# An antibody Fv against Sporosarcina globispora isomaltosyltransferase

A tryptophan in a loop offers the broadest side chain at this site on isomaltosyltransferase (ctsY) from Sporosarcina globispora. Around it lie acidic residues, asparagines and a small nonpolar patch. All structures and binding outcomes described here are computed by a prediction model, and none is measured experimentally.

Target sequence: VEYEAEFGVQSGVSTNTNHAGYTGTGFVDGFETLGDNVAFDVSVKAAGTYTMKVRYSSGAGNGSRAIYVNNTKVTDLALPQTTSWDTWGTATFSVSLSTGLNTVKVSYDGTSSLGINFDNIAIV

Starting Fv: VH: EVQLVESGGGLVQPGRSLRLSCAASGFTFDDYAIHWVRLAPGKGLEWVSGISWDSGSIGYADSVKGRFTISRDNAKNSLYLQMNSLRAEDTALYYCAKDRMYRQESYAFDVWGQGTTVTVSS VL: QSVVTQPPSASGSLGQSVTISCTGTSSDVGGHQHVSWYQQHPGKAPKLMIFHVSKRPSGVPDRFSGSKSGNTASLTVSGLQAEDEADYYCSSLAGSNLVFGGGTKLTVL

Co-folded model of the target and the binder:
Amino acid sequence: VEYEAEFGVQSGVSTNTNHAGYTGTGFVDGFETLGDNVAFDVSVKAAGTYTMKVRYSSGAGNGSRAIYVNNTKVTDLALPQTTSWDTWGTATFSVSLSTGLNTVKVSYDGTSSLGINFDNIAIV
Amino acid sequence: EVQLVESGGGLVQPGRSLRLSCAASGFTFDDYAIHWVRLAPGKGLEWVSGISWDSGSIGYADSVKGRFTISRDNAKNSLYLQMNSLRAEDTALYYCAKDRMYRQESYAFDVWGQGTTVTVSS
Amino acid sequence: QSVVTQPPSASGSLGQSVTISCTGTSSDVGGHQHVSWYQQHPGKAPKLMIFHVSKRPSGVPDRFSGSKSGNTASLTVSGLQAEDEADYYCSSLAGSNLVFGGGTKLTVL
Repeated sequence: VEYEAEFGVQSGVSTNTNHAGYTGTGFVDGFETLGDNVAFDVSVKAAGTYTMKVRYSSGAGNGSRAIYVNNTKVTDLALPQTTSWDTWGTATFSVSLSTGLNTVKVSYDGTSSLGINFDNIAIV
Repeated sequence: EVQLVESGGGLVQPGRSLRLSCAASGFTFDDYAIHWVRLAPGKGLEWVSGISWDSGSIGYADSVKGRFTISRDNAKNSLYLQMNSLRAEDTALYYCAKDRMYRQESYAFDVWGQGTTVTVSS
Repeated sequence: QSVVTQPPSASGSLGQSVTISCTGTSSDVGGHQHVSWYQQHPGKAPKLMIFHVSKRPSGVPDRFSGSKSGNTASLTVSGLQAEDEADYYCSSLAGSNLVFGGGTKLTVL
């Protein structure tokens, strides 16, 4: 199941279309201030460890974003540089999810770096 | 500290050419997109052209496309605007302006020069 | 080709609030969050006051605020001071181009 960034709950960030190659109707940029984020309601049938992936663009260099689940920080996800802002990469991470509804948030916090463009997130 | 300084303006006749320069200092020039914006009497600010940090993306306003060419020389920390086939409506104060974002285009300009005046008149 | 419209003038007394509008279409102001506001005093270069609709650069007082609704962005200047008298320009991404509004001359009475 894919969650398009432009349909997540956006805080301080916004949907744009000025680069090619995104899925859906756009991508999210504007991760510029501490706390800027996109949040998703992710529902699973059983508690357990899940692999999730982020589709992103990082044309400025090797970036990072904090991942929160249910308001607890899980990791600082490395987002290796992409060839350009029109080229998209994939980064994966493991996360423990509870049965039912979980809030997964991609956030710019004090350990995050560089601008990134965020396309979607999915359970693998 | 962070500065952009434009030069090369002057009085020219219609149909002639001018080349503007913008010298950058106080920041790593090749990490930022730079733009030309002009201020014309009675018209306010108008975006003219922009170029990414590595020259991989270049844009022009419709009013100058085909006549103006933007370029940059990162080794010299310099931005250029070659203006050909000048018209009276190109008369303006020309600014160079730096995009605020490191190696990303945000179209928000945090540093501006003082401008150089181009007057196109017979 | 895109046109972004601002009122040519606005005014307010010391201590009051003034809102300046910047109206475009769904293809520019309404379709993107790349909307900025600049202040320009006579003889000076423009100064970035607001970027990304509502964010303030470091050093810009919080009495300057930005917002957007539909195809209209707004700059609100609260607690007007004499030095706020200036020209104000909005800008918006429009396709692959950037467009500026025509400017608003703010007078402090």

Numbering is sequential along each chain, and binder residues are marked heavy or light. At the start, heavy Trp53 rests on target Trp85, while CDR-H3 reaches target Glu32, Ala60, Trp85, Leu114 and Asn117. The light chain meets a polar surface that includes target Ser14, Asn18 and Asp29. Each variant is made from, and compared with, the best design so far, called the reference.

## CDR-H3 beside target Glu32

Heavy p.Met101Tyr is predicted to make the Fv bind worse. The methionine lies against target Glu32, whereas the tyrosine variant has no reliable pose from which to read a cause. The reference stands.

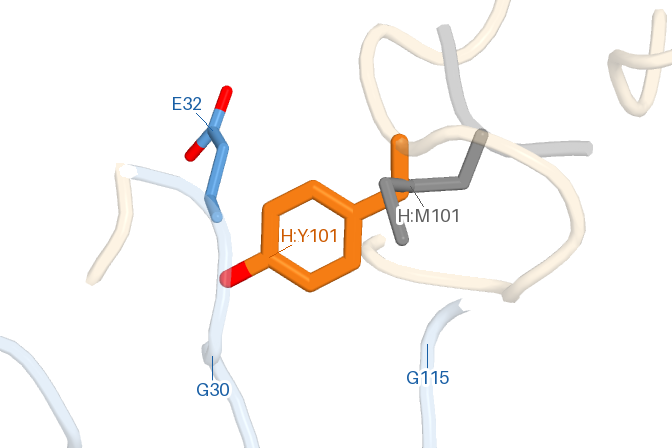
Heavy p.Met101Tyr, with the old side chain in gray, the new one in orange, and target Gly30, Glu32 and Gly115 in blue. Throughout, dashed lines are the polar contacts of just the one model drawn; the discussion ignores those that don't recur across predictions.

Relative to the reference, heavy p.Met101Trp seems to favor complex formation in the model. Tryptophan settles against target Gly30 and hydrogen-bonds to target Glu32, although light His52 loses its hydrogen bond to target Ser14. An indole can cover the backbone that a glycine leaves exposed while offering its NH to an acceptor. Tyrosine is also an aromatic donor, so ring shape and donor position probably matter. The edit is carried forward.

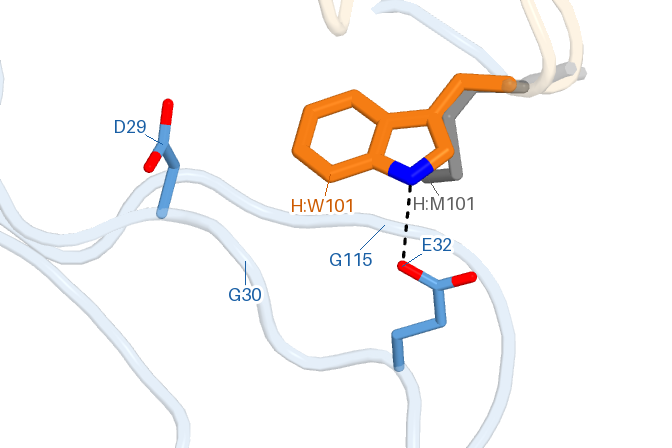
Heavy p.Met101Trp with target Asp29, Gly30, Glu32 and Gly115.

## CDR-H3 at target Ala60 and Leu114

The heavy p.Tyr102His variant, modelled with the target, is seemingly a much weaker binder and is set aside. Tyrosine covers target Ala60 and Leu114, but the histidine variant cannot be placed with confidence. A smaller, more polar ring may suit these aliphatic side chains poorly.

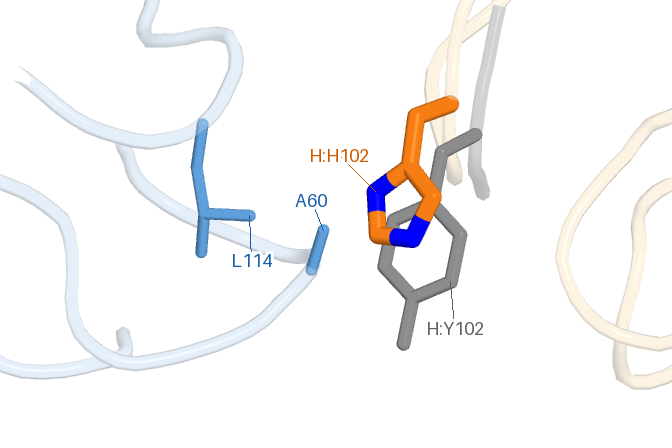
Heavy p.Tyr102His with target Ala60 and Leu114.

Heavy p.Tyr102Trp also makes predicted binding far worse. The tyrosine's fit against the same patch gives way to an uncertain pose, which suggests that extra aromatic surface is no substitute for shape. Heavy Tyr102 stays.

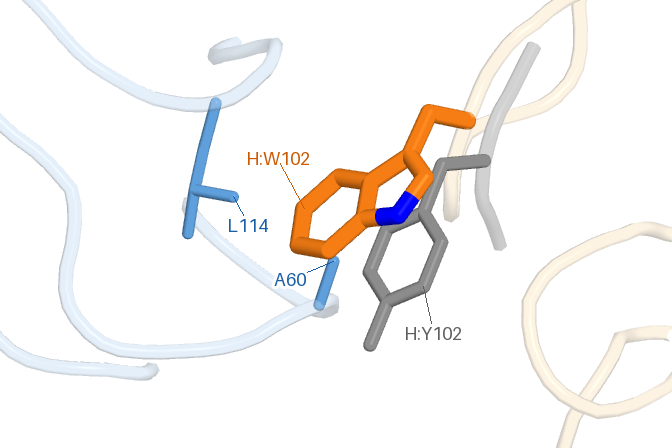
Heavy p.Tyr102Trp with target Ala60 and Leu114.

## CDR-L1 at target Asn16, Asn18 and Asp29

Light p.His34Trp is computed to disfavor complex formation strongly and is dropped. In the reference, histidine lies on target Asn16 and hydrogen-bonds to it and to target Asp29. No dependable pose emerges with tryptophan, which may be too bulky here.

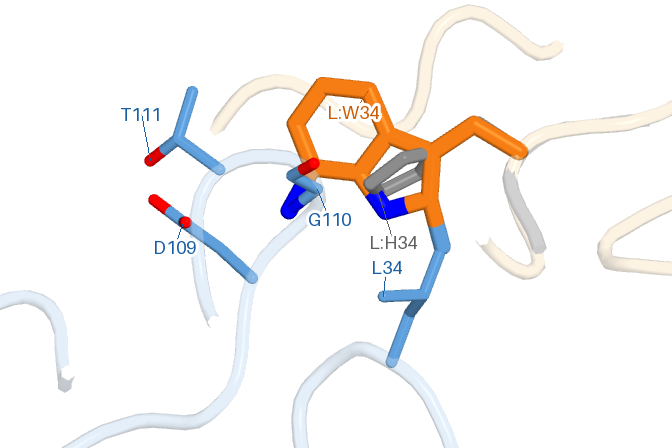
Light p.His34Trp, with the reference laid onto the new pose, and target Leu34, Asp109, Gly110 and Thr111.

The modelled light p.His34Phe variant binds about as well as the reference, which is retained. Phenylalanine lies against target Asn16 and Asn18 but cannot make the histidine's hydrogen bonds, and light Leu93 loses its packing on target Asn18. The new ring contact may roughly repay these losses.

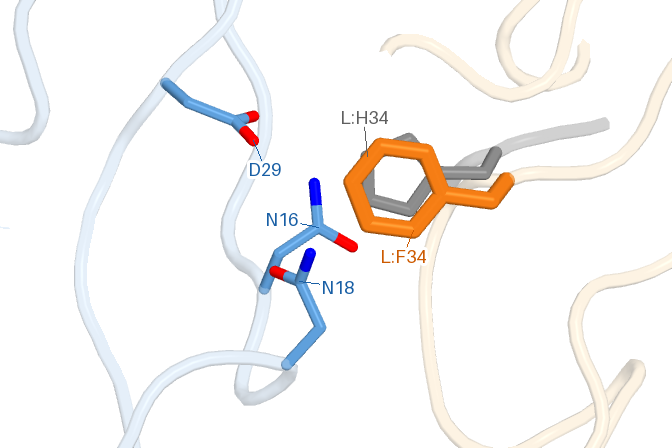
Light p.His34Phe with target Asn16, Asn18 and Asp29.

Light p.His34Tyr is predicted to make the Fv bind far better. Like phenylalanine, tyrosine covers target Asn16 and Asn18 at the expense of the light Leu93 packing. It also hydrogen-bonds to both asparagines and to target Asp29. Since the two side chains differ only by a hydroxyl, the likely advantage is ring packing combined with a group that both donates and accepts hydrogen bonds. This variant becomes the reference.

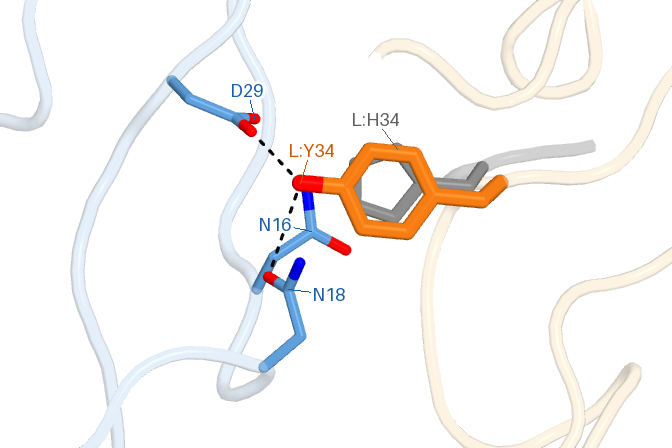
Light p.His34Tyr with target Asn16, Asn18 and Asp29.

## Across the heavy and light loops

Together, heavy p.Gln104Phe/light p.His32Trp/light p.Tyr34His strongly disfavor the predicted complex and are not kept. In the reference, heavy Gln104 leans on target Trp85 and hydrogen-bonds to target Asn117, while light His32 only grazes target Asn16. The variant's pose is uncertain. Undoing the favorable light Tyr34 plausibly contributes, but the effects cannot be separated.

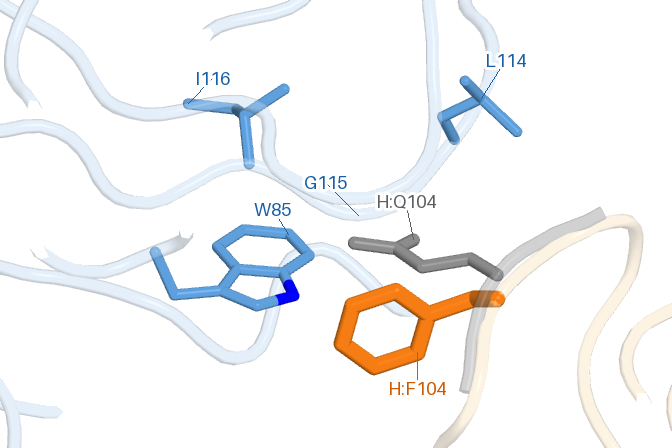
Heavy p.Gln104Phe, with the reference laid onto the new pose, and target Trp85, Leu114, Gly115 and Ile116.

The heavy p.Tyr107Phe variant is modelled as a much weaker binder, so the tyrosine remains. It makes only glancing contact with target Asn18, yet removing its hydroxyl leaves no trustworthy pose. The interface contacts do not explain so large an effect.

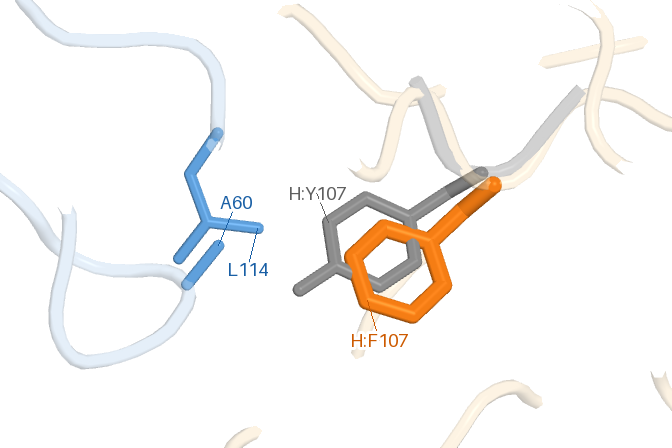
Heavy p.Tyr107Phe, with the reference laid onto the new pose, and target Ala60 and Leu114.

Light p.Gln33Leu/p.Lys55Tyr makes expected binding far worse and is discarded. Light Gln33 rests on target Ser14 and has a backbone hydrogen bond with target Asn16, while light Lys55 hydrogen-bonds to the backbone of target Gly12 and Gly30. The variant has no settled placement. More hydrophobic side chains may suit this polar surface badly, though either edit could be responsible.

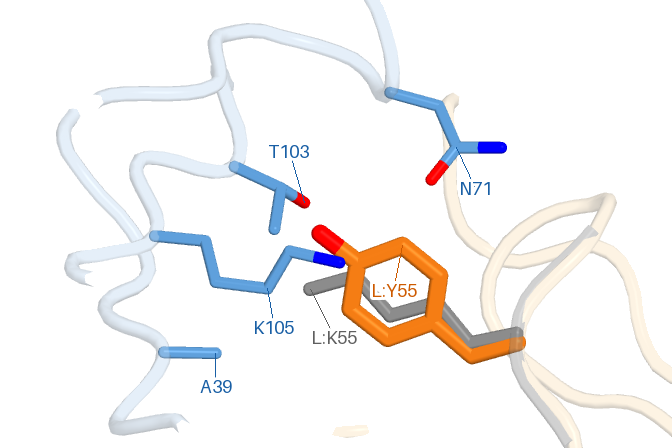
Light p.Lys55Tyr, with the reference laid onto the new pose, and target Ala39, Asn71, Thr103 and Lys105.

Heavy p.Gln104Tyr/light p.Tyr34Gln seems to disfavor complex formation sharply in the model, leaving the reference unchanged. The edits replace both the glutamine that reaches target Trp85 and Asn117 and the tyrosine bonded to target Asn16, Asn18 and Asp29. The resulting pose is unreliable, and neither edit can be blamed alone.

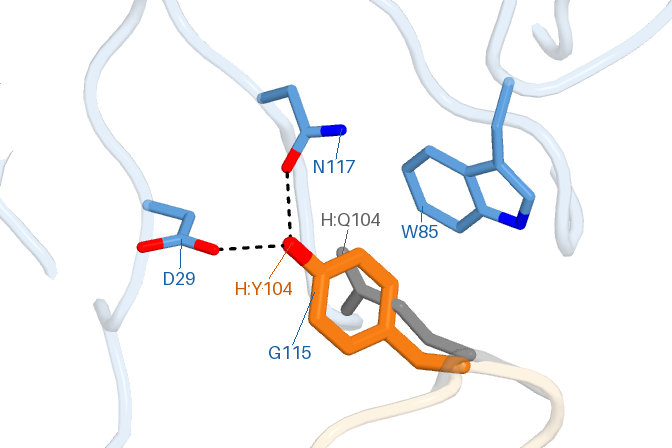
Heavy p.Gln104Tyr with target Asp29, Trp85, Gly115 and Asn117.

The heavy p.Gln104Lys/light p.His32Tyr/light p.Leu93Tyr variant, modelled in complex, is seemingly a stronger binder. Heavy Lys104 preserves the glutamine's contacts with target Trp85 and Asn117, adds packing against target Gly115, and forms a salt bridge with target Asp29. Lysine suits such a setting because its methylene groups can lie along an indole while its charged tip reaches a carboxylate.

Light Tyr32 and light Tyr93 both press on target Asn18, where their predecessors only brushed target Asn16 and Asn18, respectively. Light Gln33 also gains packing against target Asn16, and light Tyr34 against target Asp29. The credit belongs to the edits as a set, and all three enter the reference.

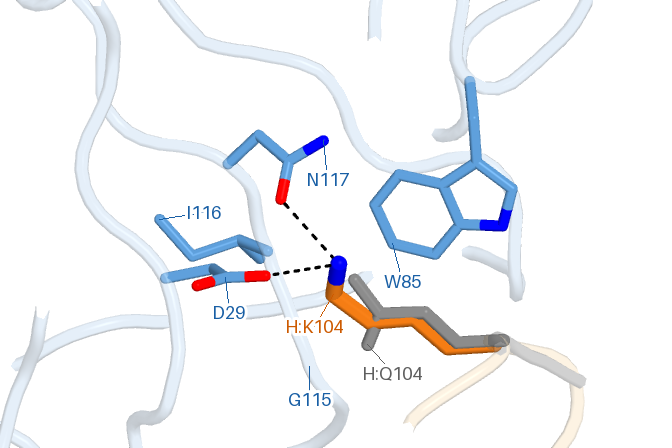
Heavy p.Gln104Lys with target Asp29, Trp85, Gly115, Ile116 and Asn117.

## CDR-H3 between target Trp85 and Ala60

Heavy p.Lys104Phe is predicted to make the Fv bind far worse, and lysine is kept. Phenylalanine can supply neither the salt bridge to target Asp29 nor the hydrogen bond to target Asn117, and the model finds no convincing pose. This isolated edit suggests that the position needs a flexible side chain with a polar end, despite its aromatic neighbor, target Trp85.

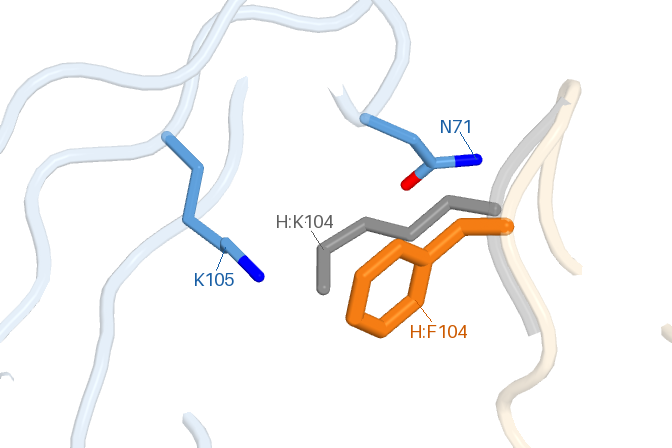
Heavy p.Lys104Phe, with the reference laid onto the new pose, and target Asn71 and Lys105.

Relative to the reference, heavy p.Arg103His strongly disfavors the computed complex and is not adopted. Histidine retains both the packing against target Ala60 and the backbone hydrogen bond to target Trp85. Elsewhere, heavy Trp101 shifts its packing from target Gly30 to Glu32 and Gly115, and heavy Lys104 from target Gly115 to Asp29. Light Tyr34 loses its hydrogen bond to target Asn16. This rearrangement may be costly, but the contacts do not clearly account for the size of the loss.

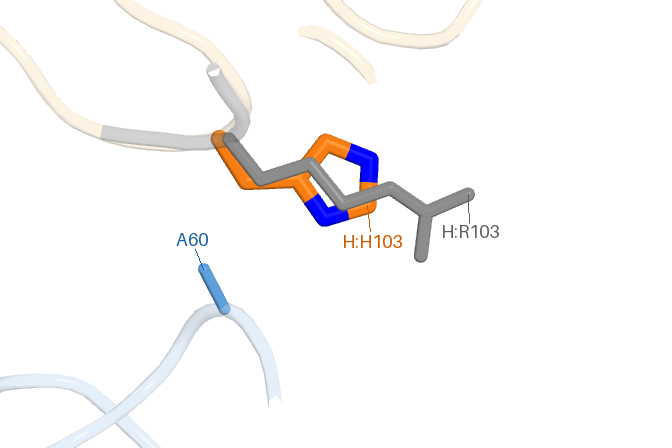
Heavy p.Arg103His with target Ala60.

The heavy p.Tyr102Met variant is seemingly a far weaker binder in the model, and the reference holds. Methionine only skims target Ala60 and Leu114, which tyrosine covers. Added packing by heavy Trp101 on target Asp29 and Glu32, and by heavy Lys104 on target Asp29, does not compensate. Taken with histidine and tryptophan, this suggests that the patch prefers a ring of tyrosine's dimensions.

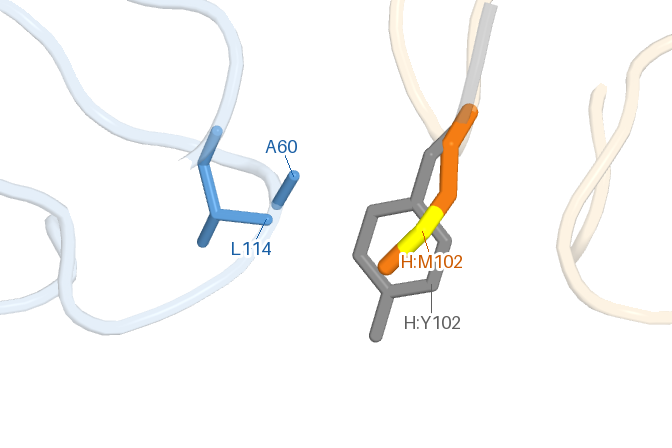
Heavy p.Tyr102Met with target Ala60 and Leu114.

## The whole interface

The best design of the series carries heavy p.Met101Trp/p.Gln104Lys and light p.His32Tyr/p.His34Tyr/p.Leu93Tyr. It is predicted to bind far better than the starting Fv, and its interface is modelled with confidence.

Final Fv: VH: EVQLVESGGGLVQPGRSLRLSCAASGFTFDDYAIHWVRLAPGKGLEWVSGISWDSGSIGYADSVKGRFTISRDNAKNSLYLQMNSLRAEDTALYYCAKDRWYRKESYAFDVWGQGTTVTVSS VL: QSVVTQPPSASGSLGQSVTISCTGTSSDVGGYQYVSWYQQHPGKAPKLMIFHVSKRPSGVPDRFSGSKSGNTASLTVSGLQAEDEADYYCSSYAGSNLVFGGGTKLTVL

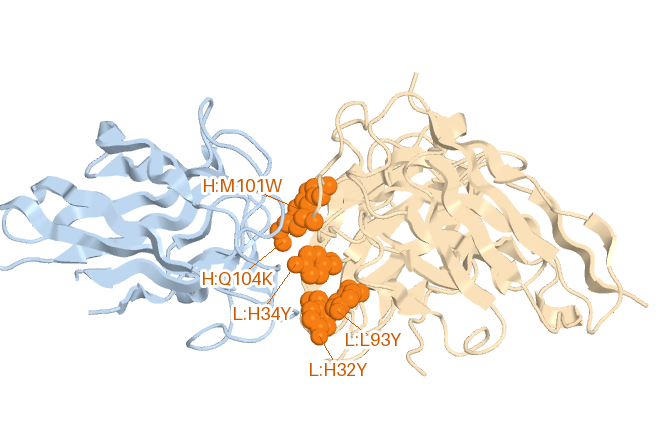
The whole final complex, with the target in pale blue, the binder in pale orange, and side chains that differ from the start as orange spheres.

The predictions favor an interface carried by CDR-H3 and CDR-L1. On the heavy chain, they favor tryptophan at 101 against target Gly30 and Glu32, tyrosine at 102 over target Ala60 and Leu114, and arginine over histidine at 103. Heavy position 104 suits a flexible polar side chain, with lysine reaching target Asp29 in the best combination. Heavy Trp53 on target Trp85 and the salt bridge from heavy Arg100 to target Glu32 persist, though neither is varied.

On the light chain, the clearest preference is tyrosine at 34, whose ring and hydroxyl engage target Asn16, Asn18 and Asp29. Tyrosines at light 32 and 93 flank target Asn18, but are supported only jointly with heavy Lys104.

The predictions argue against tyrosine at heavy 101, histidine, tryptophan or methionine at heavy 102, phenylalanine at heavy 104 or 107, tryptophan at light 34, and the paired hydrophobic replacement of light Gln33 and Lys55. On this largely polar site, added bulk appears most useful where it fits closely and leaves the target's amides and carboxylates with hydrogen-bonding partners.